Client: My target is a DKNYY family protein from Leeuwenhoekiella, with this sequence: MPSRILFLFFVLFSITSNAQRVKYHFDIEGKEIKRKEFDKLWRNRDSAYSRWDYETKDSSRVARLIPQYQQGVVNRNDLKEYLEKVTNKKFADSTIFFISYTYVNDLCSRYSTNNYTKEVIDQWKNLTDARKASIEENYPDIVRLDFFEPGIKLQNTPSDGTEYYYSDKENLLREIIFRNPAFCGSRALIKPNGQTVVYNGESISTQVVQLIENKNWNLFFPEE

The starting design is a 64-residue minibinder: MSKAKKTRYRMGDAILTVNRKIRTLTIRKPDGVVVKLAFASEEQIEAFLEKLSKKFPLEVIEEE

A model of the two together, with the target as the first chain:
């Protein structure tokens, strides 16, 4: 099979991701469980779990259950200040933030890379530019931003006014919102009143953003 | 306690499923929206159901 390194994206789906089997499985509390129990919990249609996969120093692959959804309330003013500082942009008090978050050592991508070159960023933006535009057109109060855990190098130009890929330089988002690393990242919706819903794991971003609609939001905050 | 292991409710046009064995609550809407919540205890599930029932009528449709 002729496999080219330049087509790492293509090979990622078929060969490399299947080379290592998950050796150890942990439940949401960090207790080791058998593979059958893990699969039952993770794949149960009633289940509210996602997963985080990581590699140990001896190259053993581990999978841990994490919650698929989280809700809570953040300090909106502190968050807005931080986002304005990192992005060098101003946001309205009425802005709803839709933040995509990428973790260090995520095994979802072919390389689990912590180095996003300009070429890779441009390729990803071929996909995400249209999704951002559609979301912000359909939800005019929403601003979509893509944040990356500090161990990830972004080779972009953050001062560009059209940029929306940023490093979580002070690790603030990781600590207060994205507290559970998730296979294929996480997404959060943050309302002006600080109410926050986090979705952990692989998703279609346009389906996650629909949670902002009151009929869905009230399922997370029913006493509102 | 011989509480049902799984209870399904109708909540408007949505189906809400409580699975007490694995401590989850799932809401499935006909438009494809799915919400899934995990809890540390059955007590937390019951507290959340109480909050929901104040806003949304719940009708039991199945118990296991």
């Amino acid at each position: 099979m002729p496999s080219r390194i330049l087509f790492l994206f293509f090979v990622l789906f078929s060969i490399t991701s299947n080379a290592q089997r998950v050796k150890y499985h942990f439940d949401i509390e960090g207790k080791e469980i058998k593979r059958k129990e893990f699969d039952k919990l993770w794949r149960n249609r009633d289940s509210a779990y996602s997963r985080w996969d990581y590699e140990t120093k001896d190259s053993s692959r581990v999978a841990r259950l994490i919650p698929q959804y989280q809700q809570g309330v953040v300090n909106r003013n502190d968050l807005k200040e931080y986002l304005e500082k990192v992005t060098n942009k101003k946001f309205a008090d009425s802005t709803i933030f839709f933040i995509s978050y990428t973790y260090v050592n995520d095994l979802c991508s072919r390389y689990s890379t912590n180095n996003y070159t300009k070429e890779v960023i441009d390729q990803w933006k071929n996909l995400t530019d249209a999704r951002k535009a559609s979301i912000e057109e359909n939800y005019p109060d929403i601003v979509r931003l893509d944040f990356f855990e500090p161990g990830i190098k972004l080779q972009n130009t953050p001062s560009d006014g059209t940029e929306y890929y940023y490093s979580d330089k002070e690790n603030l988002l990781r600590e207060i919102i994205f507290r559970n690393p998730a296979f294929c990242g996480s997404r959060a919706l943050i309302k002006p009143n600080g109410q926050t819903v986090v979705y952990n794991g692989e998703s279609i971003s346009t389906q996650v953003v629909q949670l902002i609609e009151n009929k869905n939001w009230n399922l997370f905050f029913p006493e509102e | 306690m011989s509480k049902a292991k799984k209870t399904r409710y109708r909540m408007g046009d949505a189906i809400l499923t409580v699975n007490r064995k694995i401590r989850t609550l799932t809401i499935r809407k006909p438009d494809g929206v799915v919400v899934k919540l995990a809890f540390a205890s059955e007590e937390q599930i019951e507290a959340f159901l109480e909050k929901l029932s104040k806003k949304f009528p719940l009708e039991v449709i199945e118990e296991e």

How does it sit on the target?

Consultant: The model finds no reliable placement for it, so there are no starting contacts to describe. Every structure and outcome we discuss is computed, and nothing is measured.

Client: What does R28V do, in the binder's third strand?

Consultant: Predicted affinity stays about the same. Exchanging a long, positive side chain for a short, strand-friendly one leaves the placement unresolved, and the starting design remains the current lead.

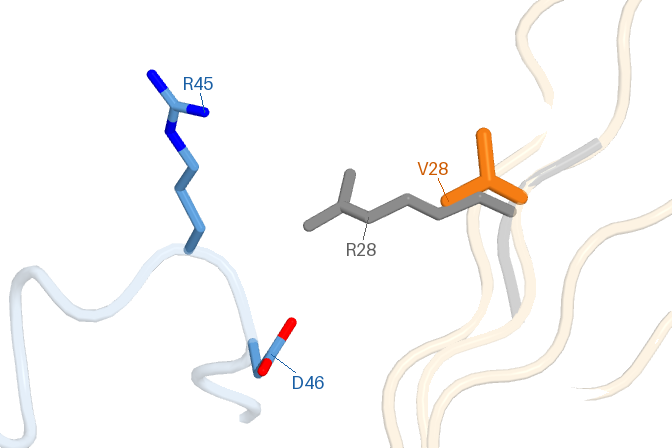
Binder replacement R28V, with the old side chain gray, the new one orange, and target Arg45 and Asp46 blue. The close-ups each come from a single predicted structure, whose polar contacts are dashed; the text follows the consensus of the predictions, so the two can differ.

Client: And R28Y, at the same position?

Consultant: This mutant is about as likely to bind as the current lead, by the model. An aromatic ring settles the binder no better than valine does, so Arg28 stays.

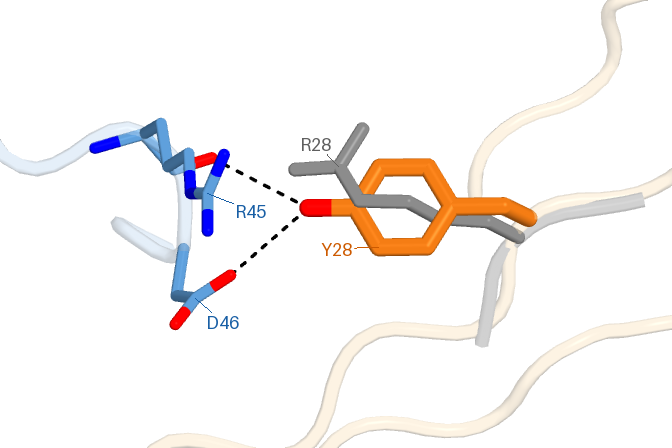
Binder replacement R28Y, shown with target Arg45 and Asp46.

Client: What about K36A, in the fourth strand?

Consultant: It is expected to leave affinity essentially unchanged. With either lysine or the much smaller alanine, there is no dependable interface to interpret. The replacement is not kept.

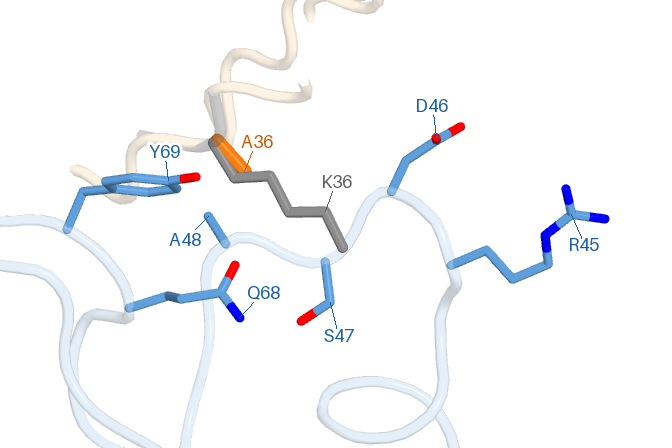
Binder replacement K36A, with target Arg45 through Ala48, Gln68 and Tyr69.

Client: How does K51M fare, in the binder's helix?

Consultant: Predicted affinity decreases. Methionine keeps a long side chain while removing the charge, but neither version docks reliably, so contacts cannot explain the loss. Lys51 stays.

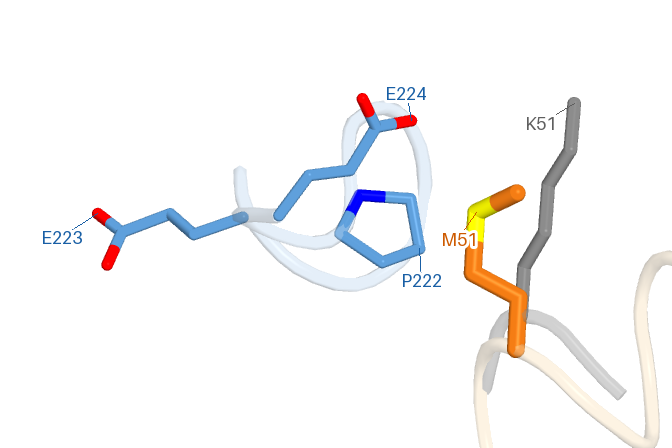
Binder replacement K51M, with target Pro222, Glu223 and Glu224.

Client: What happens with T26V, in the third strand?

Consultant: This mutant is a better predicted binder and becomes the current lead. The previously unplaced binder now has a defined position, with its Val26 against Asp46 in a target loop. Valine resembles threonine in shape but has a methyl in place of the hydroxyl. It may suit the carbon atoms of that loop while sparing the cost of burying a polar group.

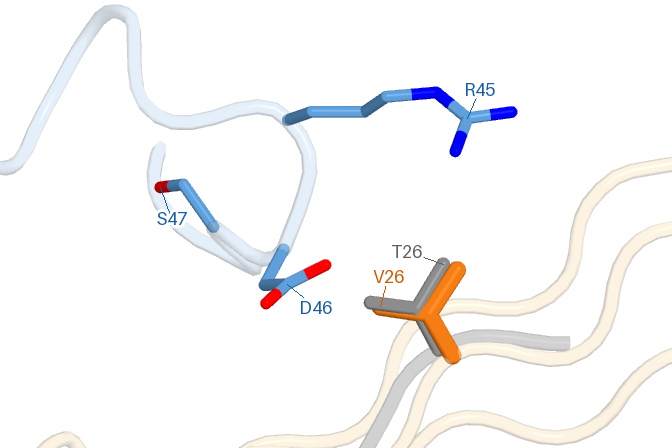
Binder replacement T26V, with target Arg45, Asp46 and Ser47.

Client: With Val26 in place, what does K6E do in the first strand?

Consultant: It is expected to reduce affinity. Binder Lys6 forms a salt bridge with target Asp46, whereas glutamate holds no lasting contact and is probably repelled. Binder Arg28 picks up a bridge to Asp46, and Lys36 a hydrogen bond to the target's Arg45 backbone. However, binder Thr24 loses its bond to the Asp46 backbone, and Lys55 its bridge to target Glu223. The current lead stands.

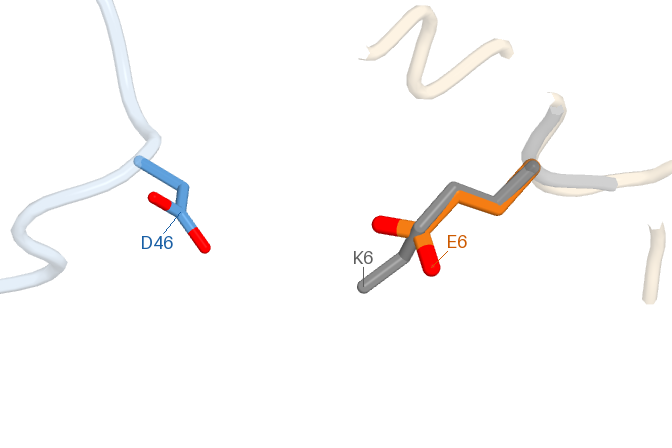
Binder replacement K6E, shown with target Asp46.

Client: And K29D, in the third strand?

Consultant: Predicted affinity decreases sharply. Binder Lys29 hydrogen-bonds to Asn216 in a target helix, and with aspartate the whole binder's placement becomes uncertain. Aspartate is shorter, oppositely charged and unable to donate that bond, any of which could matter. Lys29 is retained.

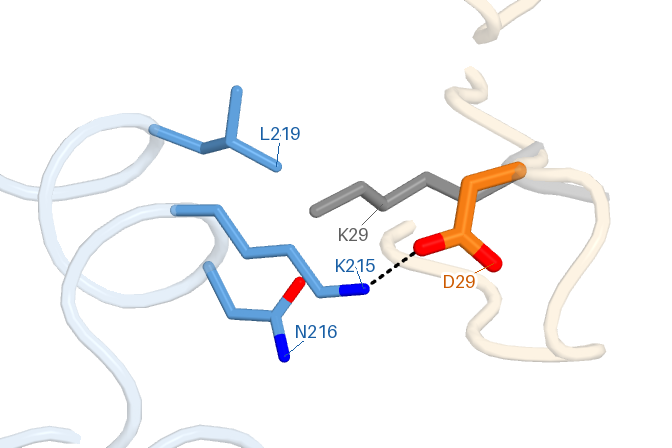
Binder replacement K29D, with target Lys215, Asn216 and Leu219.

Client: What about K36M, in the fourth strand?

Consultant: The mutant is far less likely to bind, by the model, and is set aside. Binder Lys36 lies against target Ala48 and Tyr69, but with methionine no convincing arrangement emerges. A long nonpolar chain seems insufficient here, suggesting that lysine's charged tip also contributes.

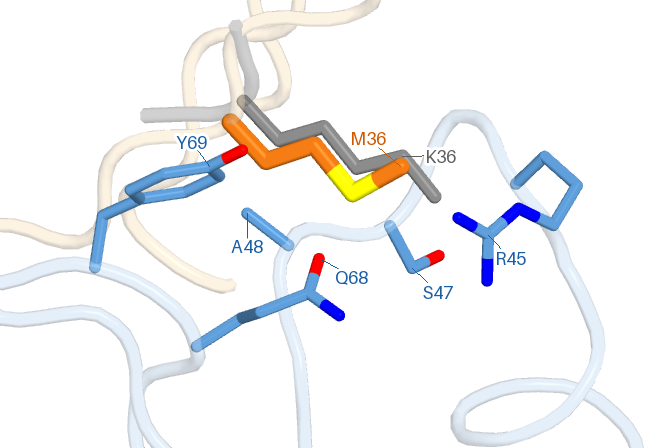
Binder replacement K36M, with target Arg45, Ser47, Ala48, Gln68 and Tyr69.

Client: How does K36A fare now that the binder carries Val26?

Consultant: It gives a poorer predicted binder, so Lys36 stays. Alanine lacks lysine's reach toward target Ala48 and Tyr69, and the defined placement disappears. The same replacement is neutral in the starting design, plausibly because there is no settled interface to damage. The contacts do not explain why methionine fares worse than alanine.

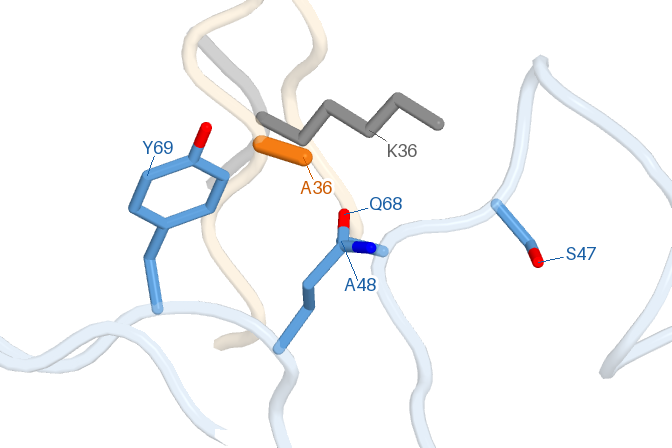
Binder replacement K36A, with target Ser47, Ala48, Gln68 and Tyr69.

Client: What does K6R do, back in the first strand?

Consultant: Predicted affinity increases greatly, making this mutant the current lead. Binder Arg6 keeps lysine's salt bridge to target Asp46, although it comes near the target's positive Arg45, and binder Lys55 loses its bridge to target Glu223. Arginine's broad, flat tip may engage the carboxylate better than lysine's does. That would fit glutamate doing worst here, but the contacts alone do not account for so large a gain.

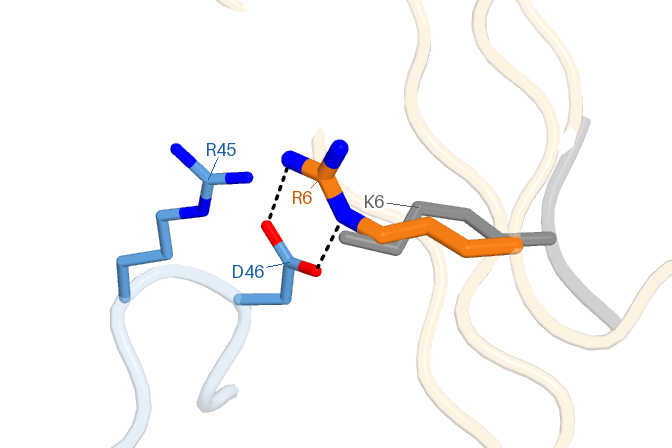
Binder replacement K6R, shown with target Arg45 and Asp46.

Client: And V33L, in the fourth strand?

Consultant: This replacement is expected to reduce affinity. Binder Val33 rests against target Asn216, and leucine keeps that contact while also reaching target Leu211. Touching more of the target is no guarantee of improvement. Perhaps the compact, beta-branched valine supports the strand better, and it stays.

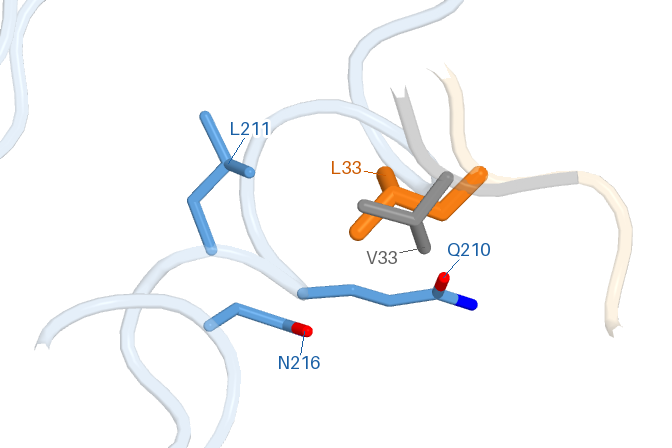
Binder replacement V33L, with target Gln210, Leu211 and Asn216.

Client: What about A38H, further along that strand?

Consultant: The mutant is more likely to bind, by the model, and becomes the current lead. Alanine touches only target Tyr49, while the histidine ring reaches both Tyr49 and Ile28, perhaps filling space that a methyl leaves open.

Other contacts shift too. Binder Arg6 now leans on target Arg45, binder Arg23 forms a salt bridge with target Glu29, and binder Phe48 meets target Phe220. Meanwhile, binder Ile22 loses its contact with target Leu41 and its backbone hydrogen bond to Tyr49, and binder Thr24 also leaves Tyr49. The benefit may reflect this wider adjustment.

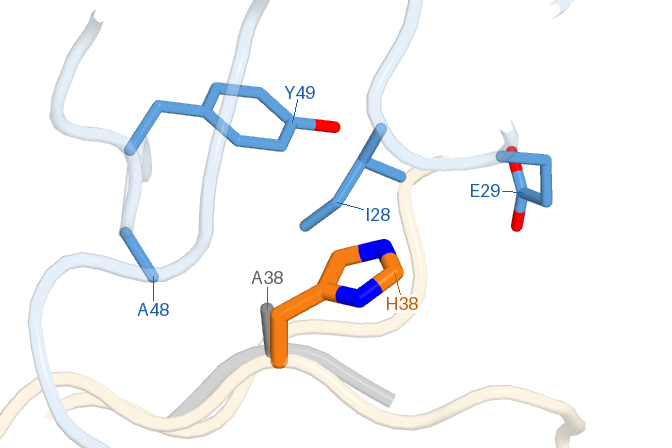
Binder replacement A38H, with target Ile28, Glu29, Ala48 and Tyr49.

Client: How does I22H fare, in the loop before the third strand?

Consultant: It makes a much poorer predicted binder. Binder Ile22 nestles against target Asn44 and Asp46, whereas histidine contacts target Leu41 instead. Binder Arg28 gains a hydrogen bond to the target's Arg45 backbone, but binder Arg6 no longer presses against Arg45 and Asp46. The more polar ring appears to disturb the fit around this target loop, so Ile22 is kept.

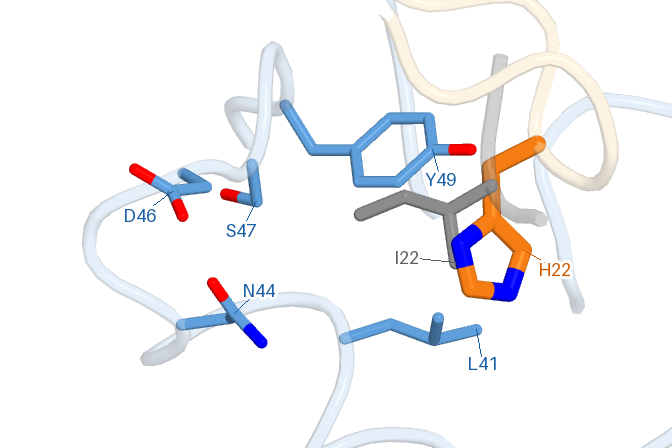
Binder replacement I22H, with target Leu41, Asn44, Asp46, Ser47 and Tyr49.

Client: What happens with F48Q, in the helix?

Consultant: Predicted affinity hardly changes. Binder Phe48 sits against target Phe220 and Pro222, while glutamine only grazes those residues, along with Gln71 and Leu219. The aromatic contact therefore seems dispensable, possibly because other binder residues cover the same patch. The current lead keeps Phe48.

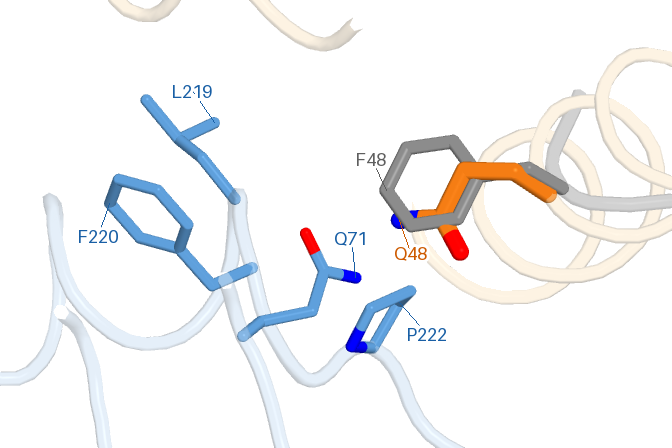
Binder replacement F48Q, with target Gln71, Leu219, Phe220 and Pro222.

Client: And T17K, in the second strand?

Consultant: It is expected to reduce affinity severely and is not carried forward. Binder Thr17 only brushes target Asp46, while lysine lies against it and forms a salt bridge. Binder Arg28 also bridges to Asp46 and bonds to the target's Arg45 backbone, approaching that residue's positive charge. Binder Arg6, however, loses its packing against both. Crowding positive groups around one aspartate may displace a better arrangement.

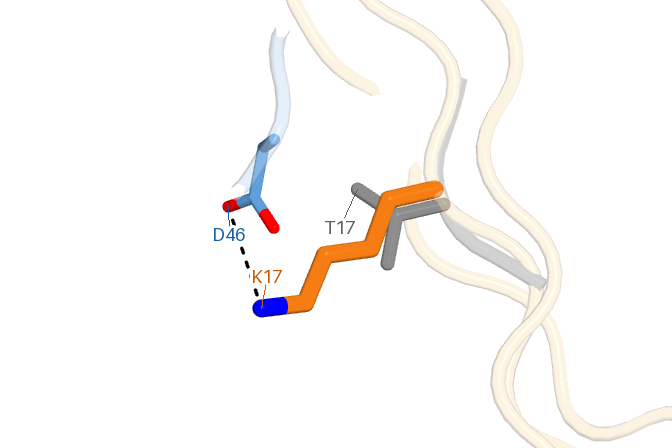
Binder replacement T17K, shown with target Asp46.

Client: Which design comes out best overall?

Consultant: The one carrying T26V, K6R and A38H is a far better predicted binder than the start, and its interface is modelled with confidence. Its sequence is: MSKAKRTRYRMGDAILTVNRKIRTLVIRKPDGVVVKLHFASEEQIEAFLEKLSKKFPLEVIEEE

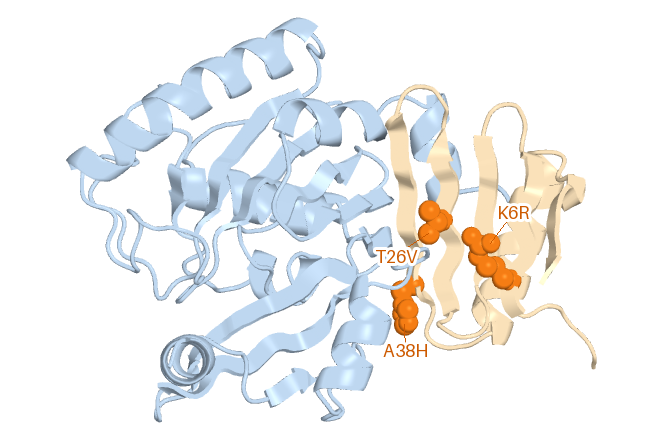
The whole final complex, with the target pale blue, the binder pale orange, and side chains that differ from the start as orange spheres.

Client: So what does this target want from a binder?

Consultant: The predictions favor a close fit around the target's Asp46 loop. On the binder, that means arginine at position 6 for the salt bridge, a small nonpolar valine at 26 and isoleucine at 22, with hydrogen bonds from Asn19 and Thr24. They also favor histidine at 38 against target Ile28 and Tyr49, lysine at 36 across Ala48 and Tyr69, and lysine at 29 with compact valine at 33 beside Asn216.

Binder Ile27, Val35, Leu37, Leu52 and Phe56 cover the target's nonpolar Leu219, Phe220 and Pro222, although no mutant tests them. Nearby, binder Lys51 pairs with target Glu224, and position 48 tolerates glutamine.

The predictions argue against acidic residues at binder positions 6 and 29, methionine or alanine at 36, leucine at 33, histidine at 22 and lysine at 17. Even a new salt bridge appears to be a poor trade when it comes with the loss of Arg6's packing against the target loop.